Nanobody designs against a Synechococcales acetyltransferase

The target was an acetyltransferase from Synechococcales, possibly a single domain of it: MTEQTSQAPSIEELIETITELTAYRERLFDDVVGLGKKLRLSQKKIDATIKEHPELTRIDEILTQLKLQRDTQESQA

The starting nanobody, numbered sequentially rather than by an antibody scheme, was: EVQLVESGGGLVQTGGSLRLSCTASGSLLLFSYAGWYRQVPGTQYELVAGIRFSGRTKYEDSVKGRFTISRDNAKNTLYLQMNSLKPEDTGMYYCAGRHILLGSTSWGQGTQVTVSS

Folding the sequences together gives this model.
Amino acid sequence: MTEQTSQAPSIEELIETITELTAYRERLFDDVVGLGKKLRLSQKKIDATIKEHPELTRIDEILTQLKLQRDTQESQA
Amino acid sequence: EVQLVESGGGLVQTGGSLRLSCTASGSLLLFSYAGWYRQVPGTQYELVAGIRFSGRTKYEDSVKGRFTISRDNAKNTLYLQMNSLKPEDTGMYYCAGRHILLGSTSWGQGTQVTVSS
């Protein structure tokens, strides 16, 4: 039997992951806005594109869960 | 719960190329990191190349400049482009990823890469 087991992320790992994913989200958001401006879309259309963007939506869902998990682990420590 | 299926292995001559694929049954963004590992008979698993969800990559020193890890998040597929293959690259190659919320690691079944002289 190996000593390596699957373990939930530590609080430190959660914080690092949240930071990294947040930075990645910001880059993706800026790219979407930038493309919209390059294509001369109205601000209303750019806002709709952001709201409907599948990857941004999924990242936001993951961030919500990561932050909840961090807060839960901190309350148990 | 996320399944990983590798493909693209085979027999190739020294100096040749192969492209490995790893298709996930769910979103690759559910992995905090994913990568390719290999096992040469009689040895332990070693990381060949890895990619974090942010896109940052790492490579084993012996494959730098020859192998490239990439992904397509829309297709939930991880790739390993292997160029300038050498006999010492022979081994079983596995795709693996660590779940961003659960911390558990999922492994594929492996695909054999054999590099002949």

All structures and outcomes below came from computed predictions, and no affinity was measured.

1. The first design combined R52L and F53T in CDR2. Arg52 had formed a salt bridge with target Glu20, while Phe53 had rested against target Thr17, Glu20 and Leu21. Incorporating the pair was predicted to reduce affinity, so the starting nanobody remained the current lead. The variant could not be placed reliably on the target. Losing a charge pair and an aromatic ring together probably weakened the hold of CDR2, though the two effects could not be separated.

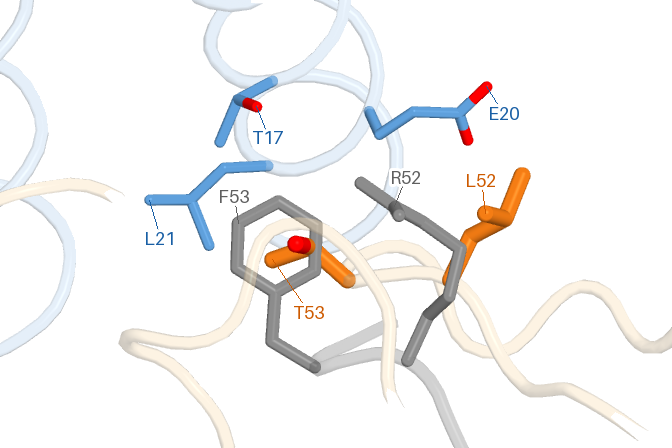
R52L and F53T are shown with old side chains in gray, new ones in orange, and target Thr17, Glu20 and Leu21 in blue. Throughout, dashed lines are the polar contacts of just the one model drawn; a bond that most other predictions lack is treated as absent in the text.

2. R98G and L102A shortened two CDR3 residues. Arg98 had made a salt bridge with target Glu13, and Leu102 had only brushed the target loop at Gln7, Ala8 and Pro9. According to the structural model, the mutations decreased binding, and they were dropped. No dependable binding arrangement emerged. The missing salt bridge was a plausible cause, although a more flexible loop or the smaller residue at 102 could also have contributed.

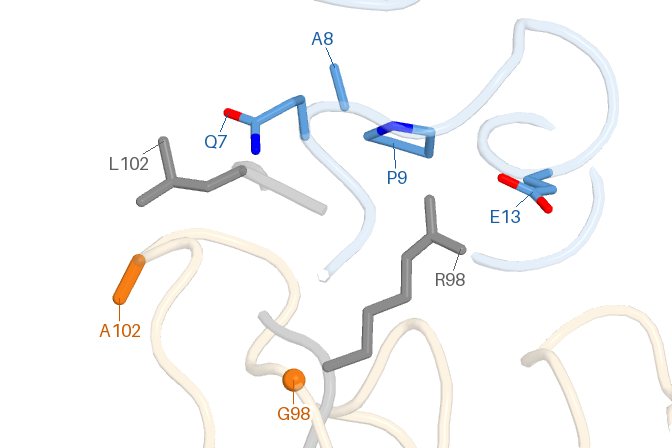
R98G and L102A are shown with target Gln7, Ala8, Pro9 and Glu13.

3. L101F put an aromatic ring in CDR3, where Leu101 had lain against target Gln65 and Leu66 and hydrogen-bonded through its backbone to target Gln69. The computed verdict on this variant was stabilizing for binding, and it became the current lead. Phe101 kept those interactions and also reached target Ile62, which binder Ile100 stopped touching. The larger side chain probably covered this partly hydrophobic helix face more fully.

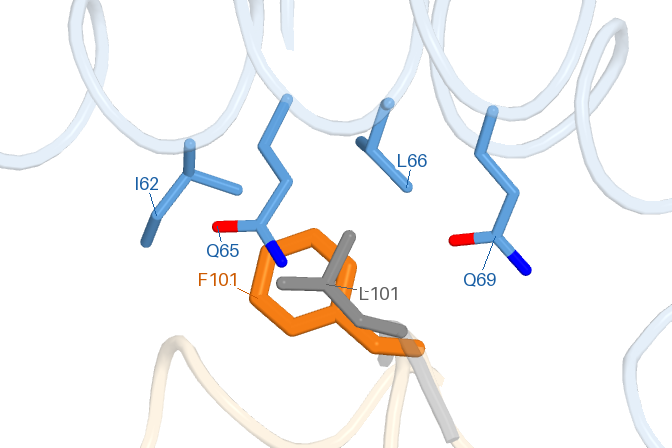
L101F is shown with target Ile62, Gln65, Leu66 and Gln69.

4. S54Q lengthened a polar side chain in CDR2. In the current lead, Ser54 touched target Glu20 and its backbone hydrogen-bonded to target Arg27. Incorporating the mutation was expected to leave affinity about the same, and it was not kept. Gln54 had no consistent partner on the target, while binder Leu29 gained contact with target Ile59. Either the serine's contacts were worth little or the gain elsewhere offset their loss.

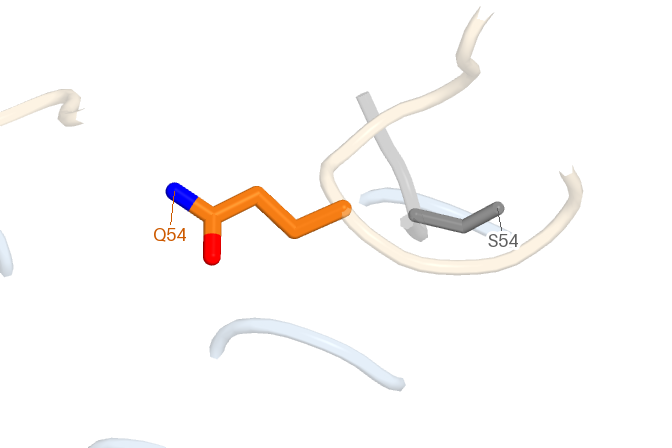
S54Q is shown with the old binder laid onto the new pose and no target residue near enough to draw.

5. F101M and S104G both fell in CDR3. Phe101 had covered target Ile62, Gln65 and Leu66, with a backbone hydrogen bond to Gln69, and Ser104 had touched target Ser6. In the structural model, binding was essentially unaffected, and the current lead stayed. Met101 reproduced the ring's contacts, Gly104 formed a backbone-to-backbone hydrogen bond with target Gln7, and binder Leu30 reached target Ile62. This suggested that a long nonpolar chain could stand in for the ring, although the glycine might have masked a cost.

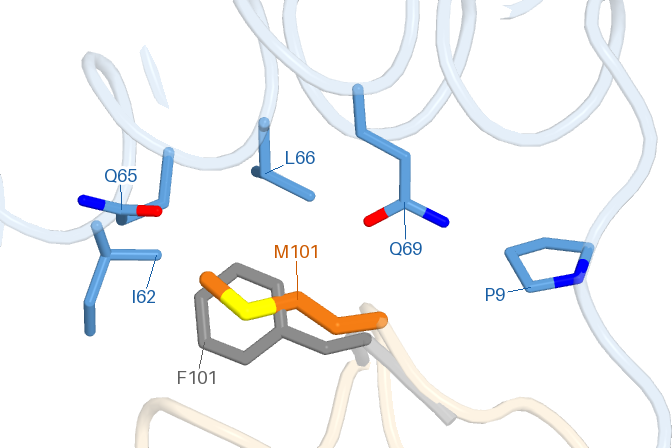
F101M is shown with target Pro9, Ile62, Gln65, Leu66 and Gln69.

6. G103A added a methyl group to CDR3, where Gly103 had grazed target Ser6, Gln7 and Pro9. The predicted effect on binding was destabilizing, so glycine was retained. The backbone of Ala103 hydrogen-bonded to that of target Gln7, but binder Phe101 lost contact with target Ile62. The methyl group may have shifted CDR3 enough to cost more in hydrophobic packing than the new bond returned.

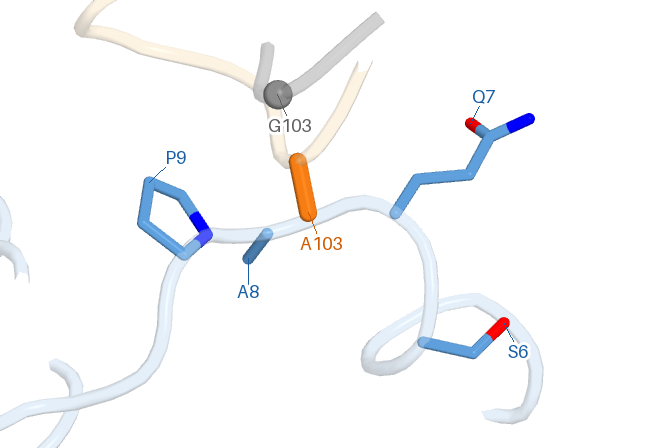
G103A is shown with target Ser6, Gln7, Ala8 and Pro9.

7. L29I moved the branch point of a CDR1 side chain that had leaned on target Glu55 and Arg58. Incorporating it was predicted to lower affinity, and the current lead was unchanged. Ile29 lay against target Leu21 and Ile59 instead. These nonpolar partners looked suitable, so the contacts did not readily explain the result. Branching next to the backbone may have suited the loop poorly, or contact with target Glu55 may have mattered.

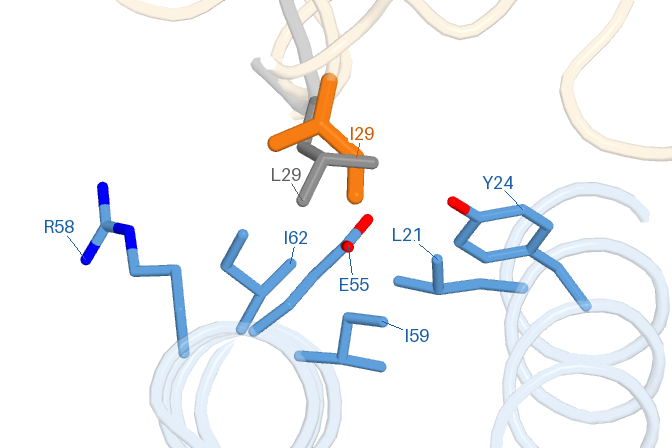
L29I is shown with target Leu21, Tyr24, Glu55, Arg58, Ile59 and Ile62.

8. This design paired R52P in CDR2 with I100T in CDR3. Arg52 had been the salt-bridge partner of target Glu20, and Ile100 had sat against target Thr17 and Leu66. According to the structural model, binding decreased sharply, and neither mutation was kept. There was no trustworthy pose to inspect. Proline removed a positive charge and may have distorted CDR2, while threonine brought a hydroxyl to a largely nonpolar contact. Either could have been responsible.

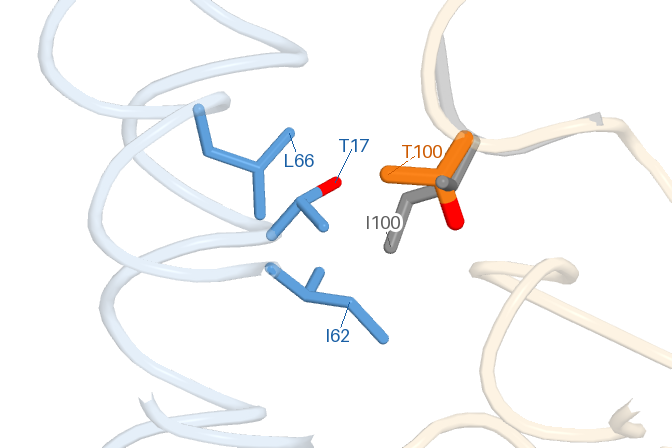
I100T is shown with target Thr17, Ile62 and Leu66.

9. L29F added a ring to CDR1 while F53S removed one from CDR2. Leu29 had touched target Glu55 and Arg58, and Phe53 had covered target Thr17, Glu20 and Leu21. The computed verdict was strongly destabilizing for binding, and the design was set aside. Its position on the target was uncertain. Serine was probably too small and polar to replace Phe53, in line with the earlier design containing F53T, but a cost from Phe29 could not be excluded.

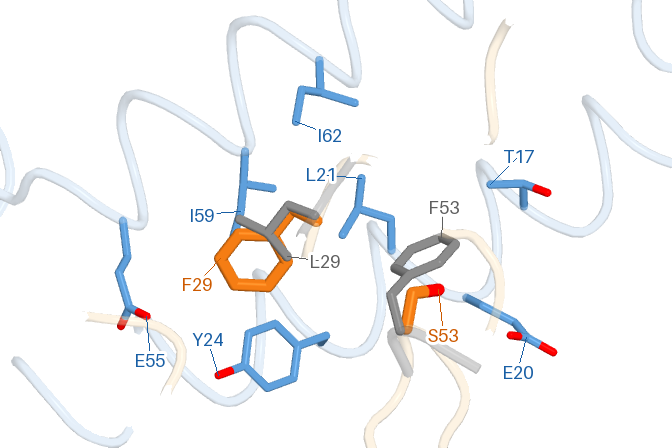
L29F and F53S are shown with target Thr17, Glu20, Leu21, Tyr24, Glu55, Ile59 and Ile62.

10. S32E in CDR1 accompanied I100S in CDR3. Ser32 had made only glancing contact with target Glu13 and Thr17, whereas Ile100 had packed against target Thr17 and Leu66. Incorporating both was predicted to reduce affinity greatly, so the current lead stood. No reliable complex was obtained. Glu32 may have been repelled by target Glu13, and Ser100 may have left a hydrophobic patch uncovered, but neither mutation was tested alone.

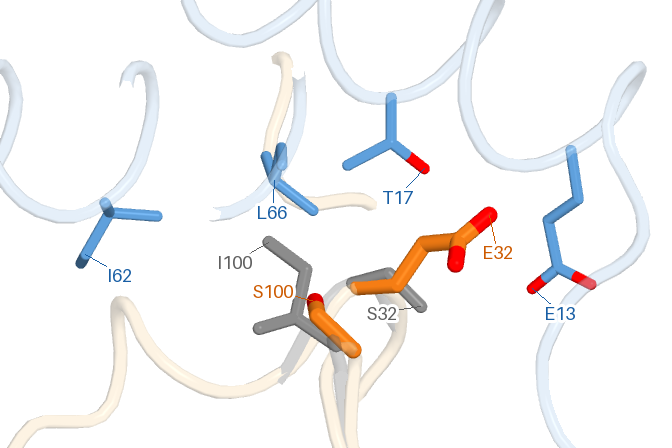
S32E and I100S are shown with target Glu13, Thr17, Ile62 and Leu66, with the variant laid onto the earlier design's pose.

11. Y33F in CDR1 and H99N in CDR3 changed two residues that had no persistent contact with the target. The structural model indicated increased binding, and this design became the current lead. Neither new residue engaged the target steadily either. However, binder Leu29 gained contact with target Ile59, binder Arg98 hydrogen-bonded to the backbone of target Gln7, and binder Ile100 regained target Ile62. The benefit was probably indirect, through the positioning of the loops, and could not be assigned to one mutation.

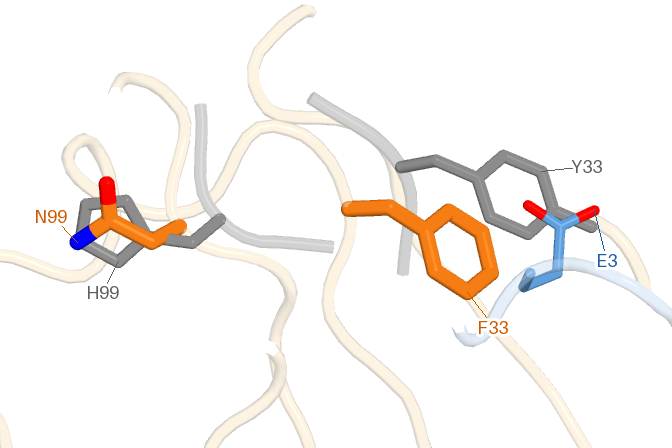
Y33F and H99N are shown with target Glu3.

12. L29Y in CDR1 was combined with L102T in CDR3. Leu29 had rested on target Glu55 and Ile59, and Leu102 had shared a backbone-to-backbone hydrogen bond with target Ala8. The predicted verdict was stabilizing for binding, and both mutations entered the current lead. Tyr29 kept the leucine's contacts, packed against target Tyr24, and hydrogen-bonded to both Tyr24 and Glu55. Thr102 preserved the backbone bond. Meanwhile, binder Ser54 lost its backbone bond to target Arg27, and binder Asn73 lost its hydrogen bond and packing with target Glu55. A ring tipped with a hydroxyl plausibly suited this mixed polar and nonpolar site, although Thr102 may have shared in the gain.

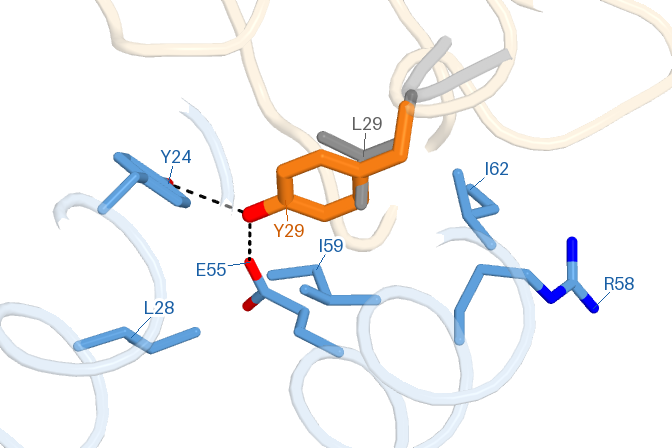
L29Y is shown with target Tyr24, Leu28, Glu55, Arg58, Ile59 and Ile62.

13. F53K placed a positive charge in CDR2, where Phe53 had lain across target Thr17, Glu20 and Leu21. Incorporating it was expected to cut affinity severely, and phenylalanine was retained. The model gave no convincing placement for the variant. Lysine could in principle have paired with target Glu20, but this single mutation suggested that broad hydrophobic contact with the helix mattered much more here than complementary charge.

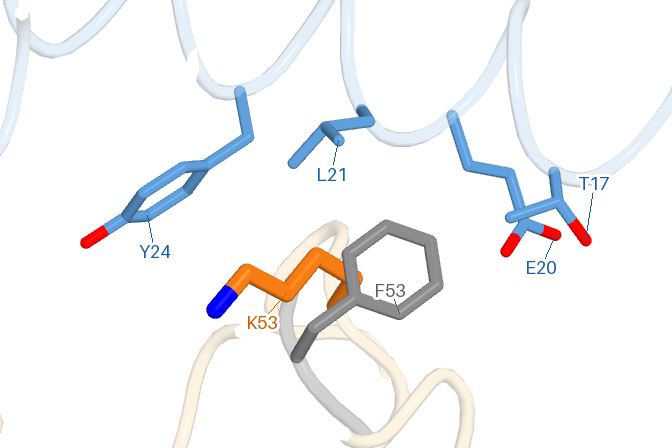
F53K is shown with target Thr17, Glu20, Leu21 and Tyr24.

14. S54Q returned alongside R98W in CDR3. Ser54 had hydrogen-bonded to target Glu20 and touched Tyr24, while Arg98 had engaged target Glu13 and the backbone of Gln7. According to the structural model, binding fell steeply, and the pair was discarded. The complex could not be modelled with confidence. Since S54Q alone had been about neutral in an earlier lead, the likelier cause was Trp98, which was bulky and unable to form a salt bridge.

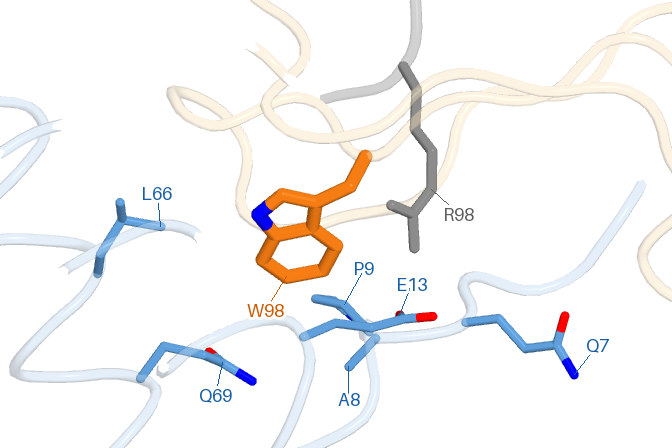
R98W is shown with target Gln7, Ala8, Pro9, Glu13, Leu66 and Gln69.

15. F101N substituted a small amide for the CDR3 ring that had covered target Ile62, Gln65 and Leu66, beside a backbone hydrogen bond to Gln69. The change was computed to be strongly destabilizing for binding, and the current lead was kept. No well-defined pose was found. Leucine, phenylalanine and methionine had all packed here, so asparagine was probably too short and polar for this surface.

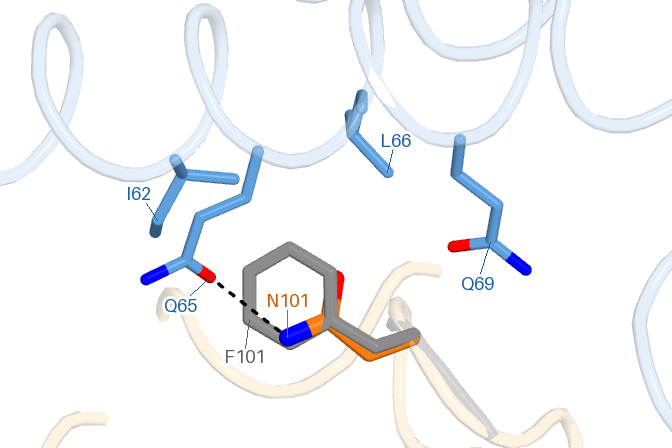
F101N is shown with target Ile62, Gln65, Leu66 and Gln69.

16. L28M in CDR1 was paired with S104T in CDR3. Binder Leu28 had made no lasting contact with the target, and Ser104 had only skimmed target Ser6. Incorporating the two was predicted to reduce affinity, and neither was carried forward. Met28 still had no steady partner, and Thr104 touched target Ser6 just as lightly. The contacts did not explain the loss.

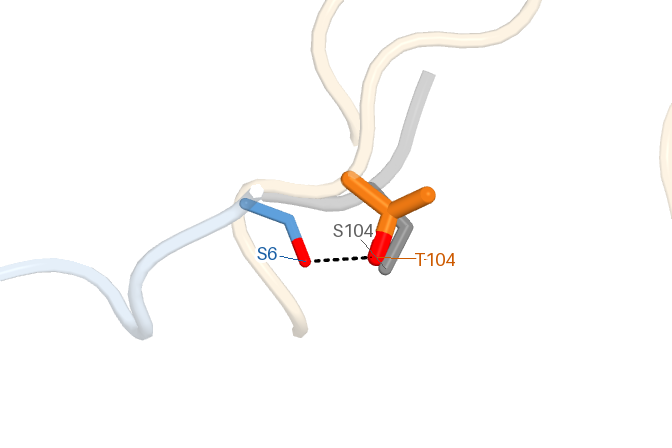
S104T is shown with target Ser6.

The best design overall was design 12, which carried L29Y, Y33F, H99N, L101F and L102T. It was predicted to bind far better than the starting nanobody, and its interface was modelled with confidence. Its sequence was: EVQLVESGGGLVQTGGSLRLSCTASGSLYLFSFAGWYRQVPGTQYELVAGIRFSGRTKYEDSVKGRFTISRDNAKNTLYLQMNSLKPEDTGMYYCAGRNIFTGSTSWGQGTQVTVSS

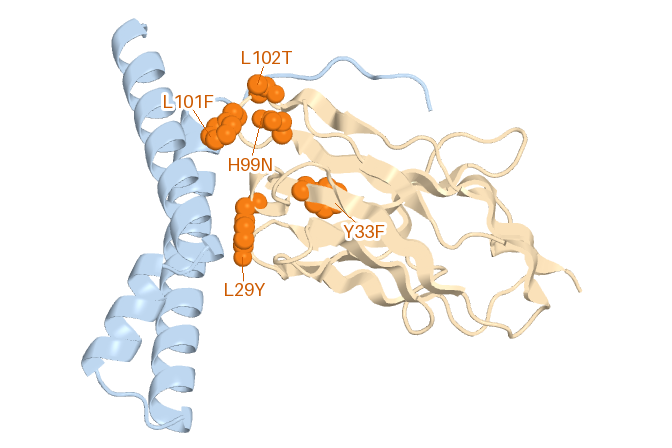
The whole final complex is shown with the target in pale blue, the binder in pale orange, and side chains that differ from the start as orange spheres.

The predictions favored a binder that laid large hydrophobic side chains on the target's helices. Binder Phe53 covered target Thr17, Glu20 and Leu21, binder Ile100 met target Thr17, Ile62 and Leu66, and binder Phe101 covered target Ile62, Gln65 and Leu66, with methionine a possible substitute at 101. Around these, the favored designs kept arginines at binder positions 52 and 98, paired with target Glu20 and Glu13 respectively. Tyrosine at binder position 29 offered both packing and hydrogen bonds to target Tyr24 and Glu55. It was favored together with Thr102, which held target Ala8 through its backbone. Binder Phe33 and Asn99 were also favored as a pair, apparently for an indirect effect.

The predictions most clearly disfavored lysine at binder position 53 and asparagine at 101. Designs with small polar residues at 53 or 100, or lacking either arginine, also fared poorly, though each carried a second mutation. Even conservative changes could carry a predicted cost, as with isoleucine at 29 and alanine in place of glycine at 103.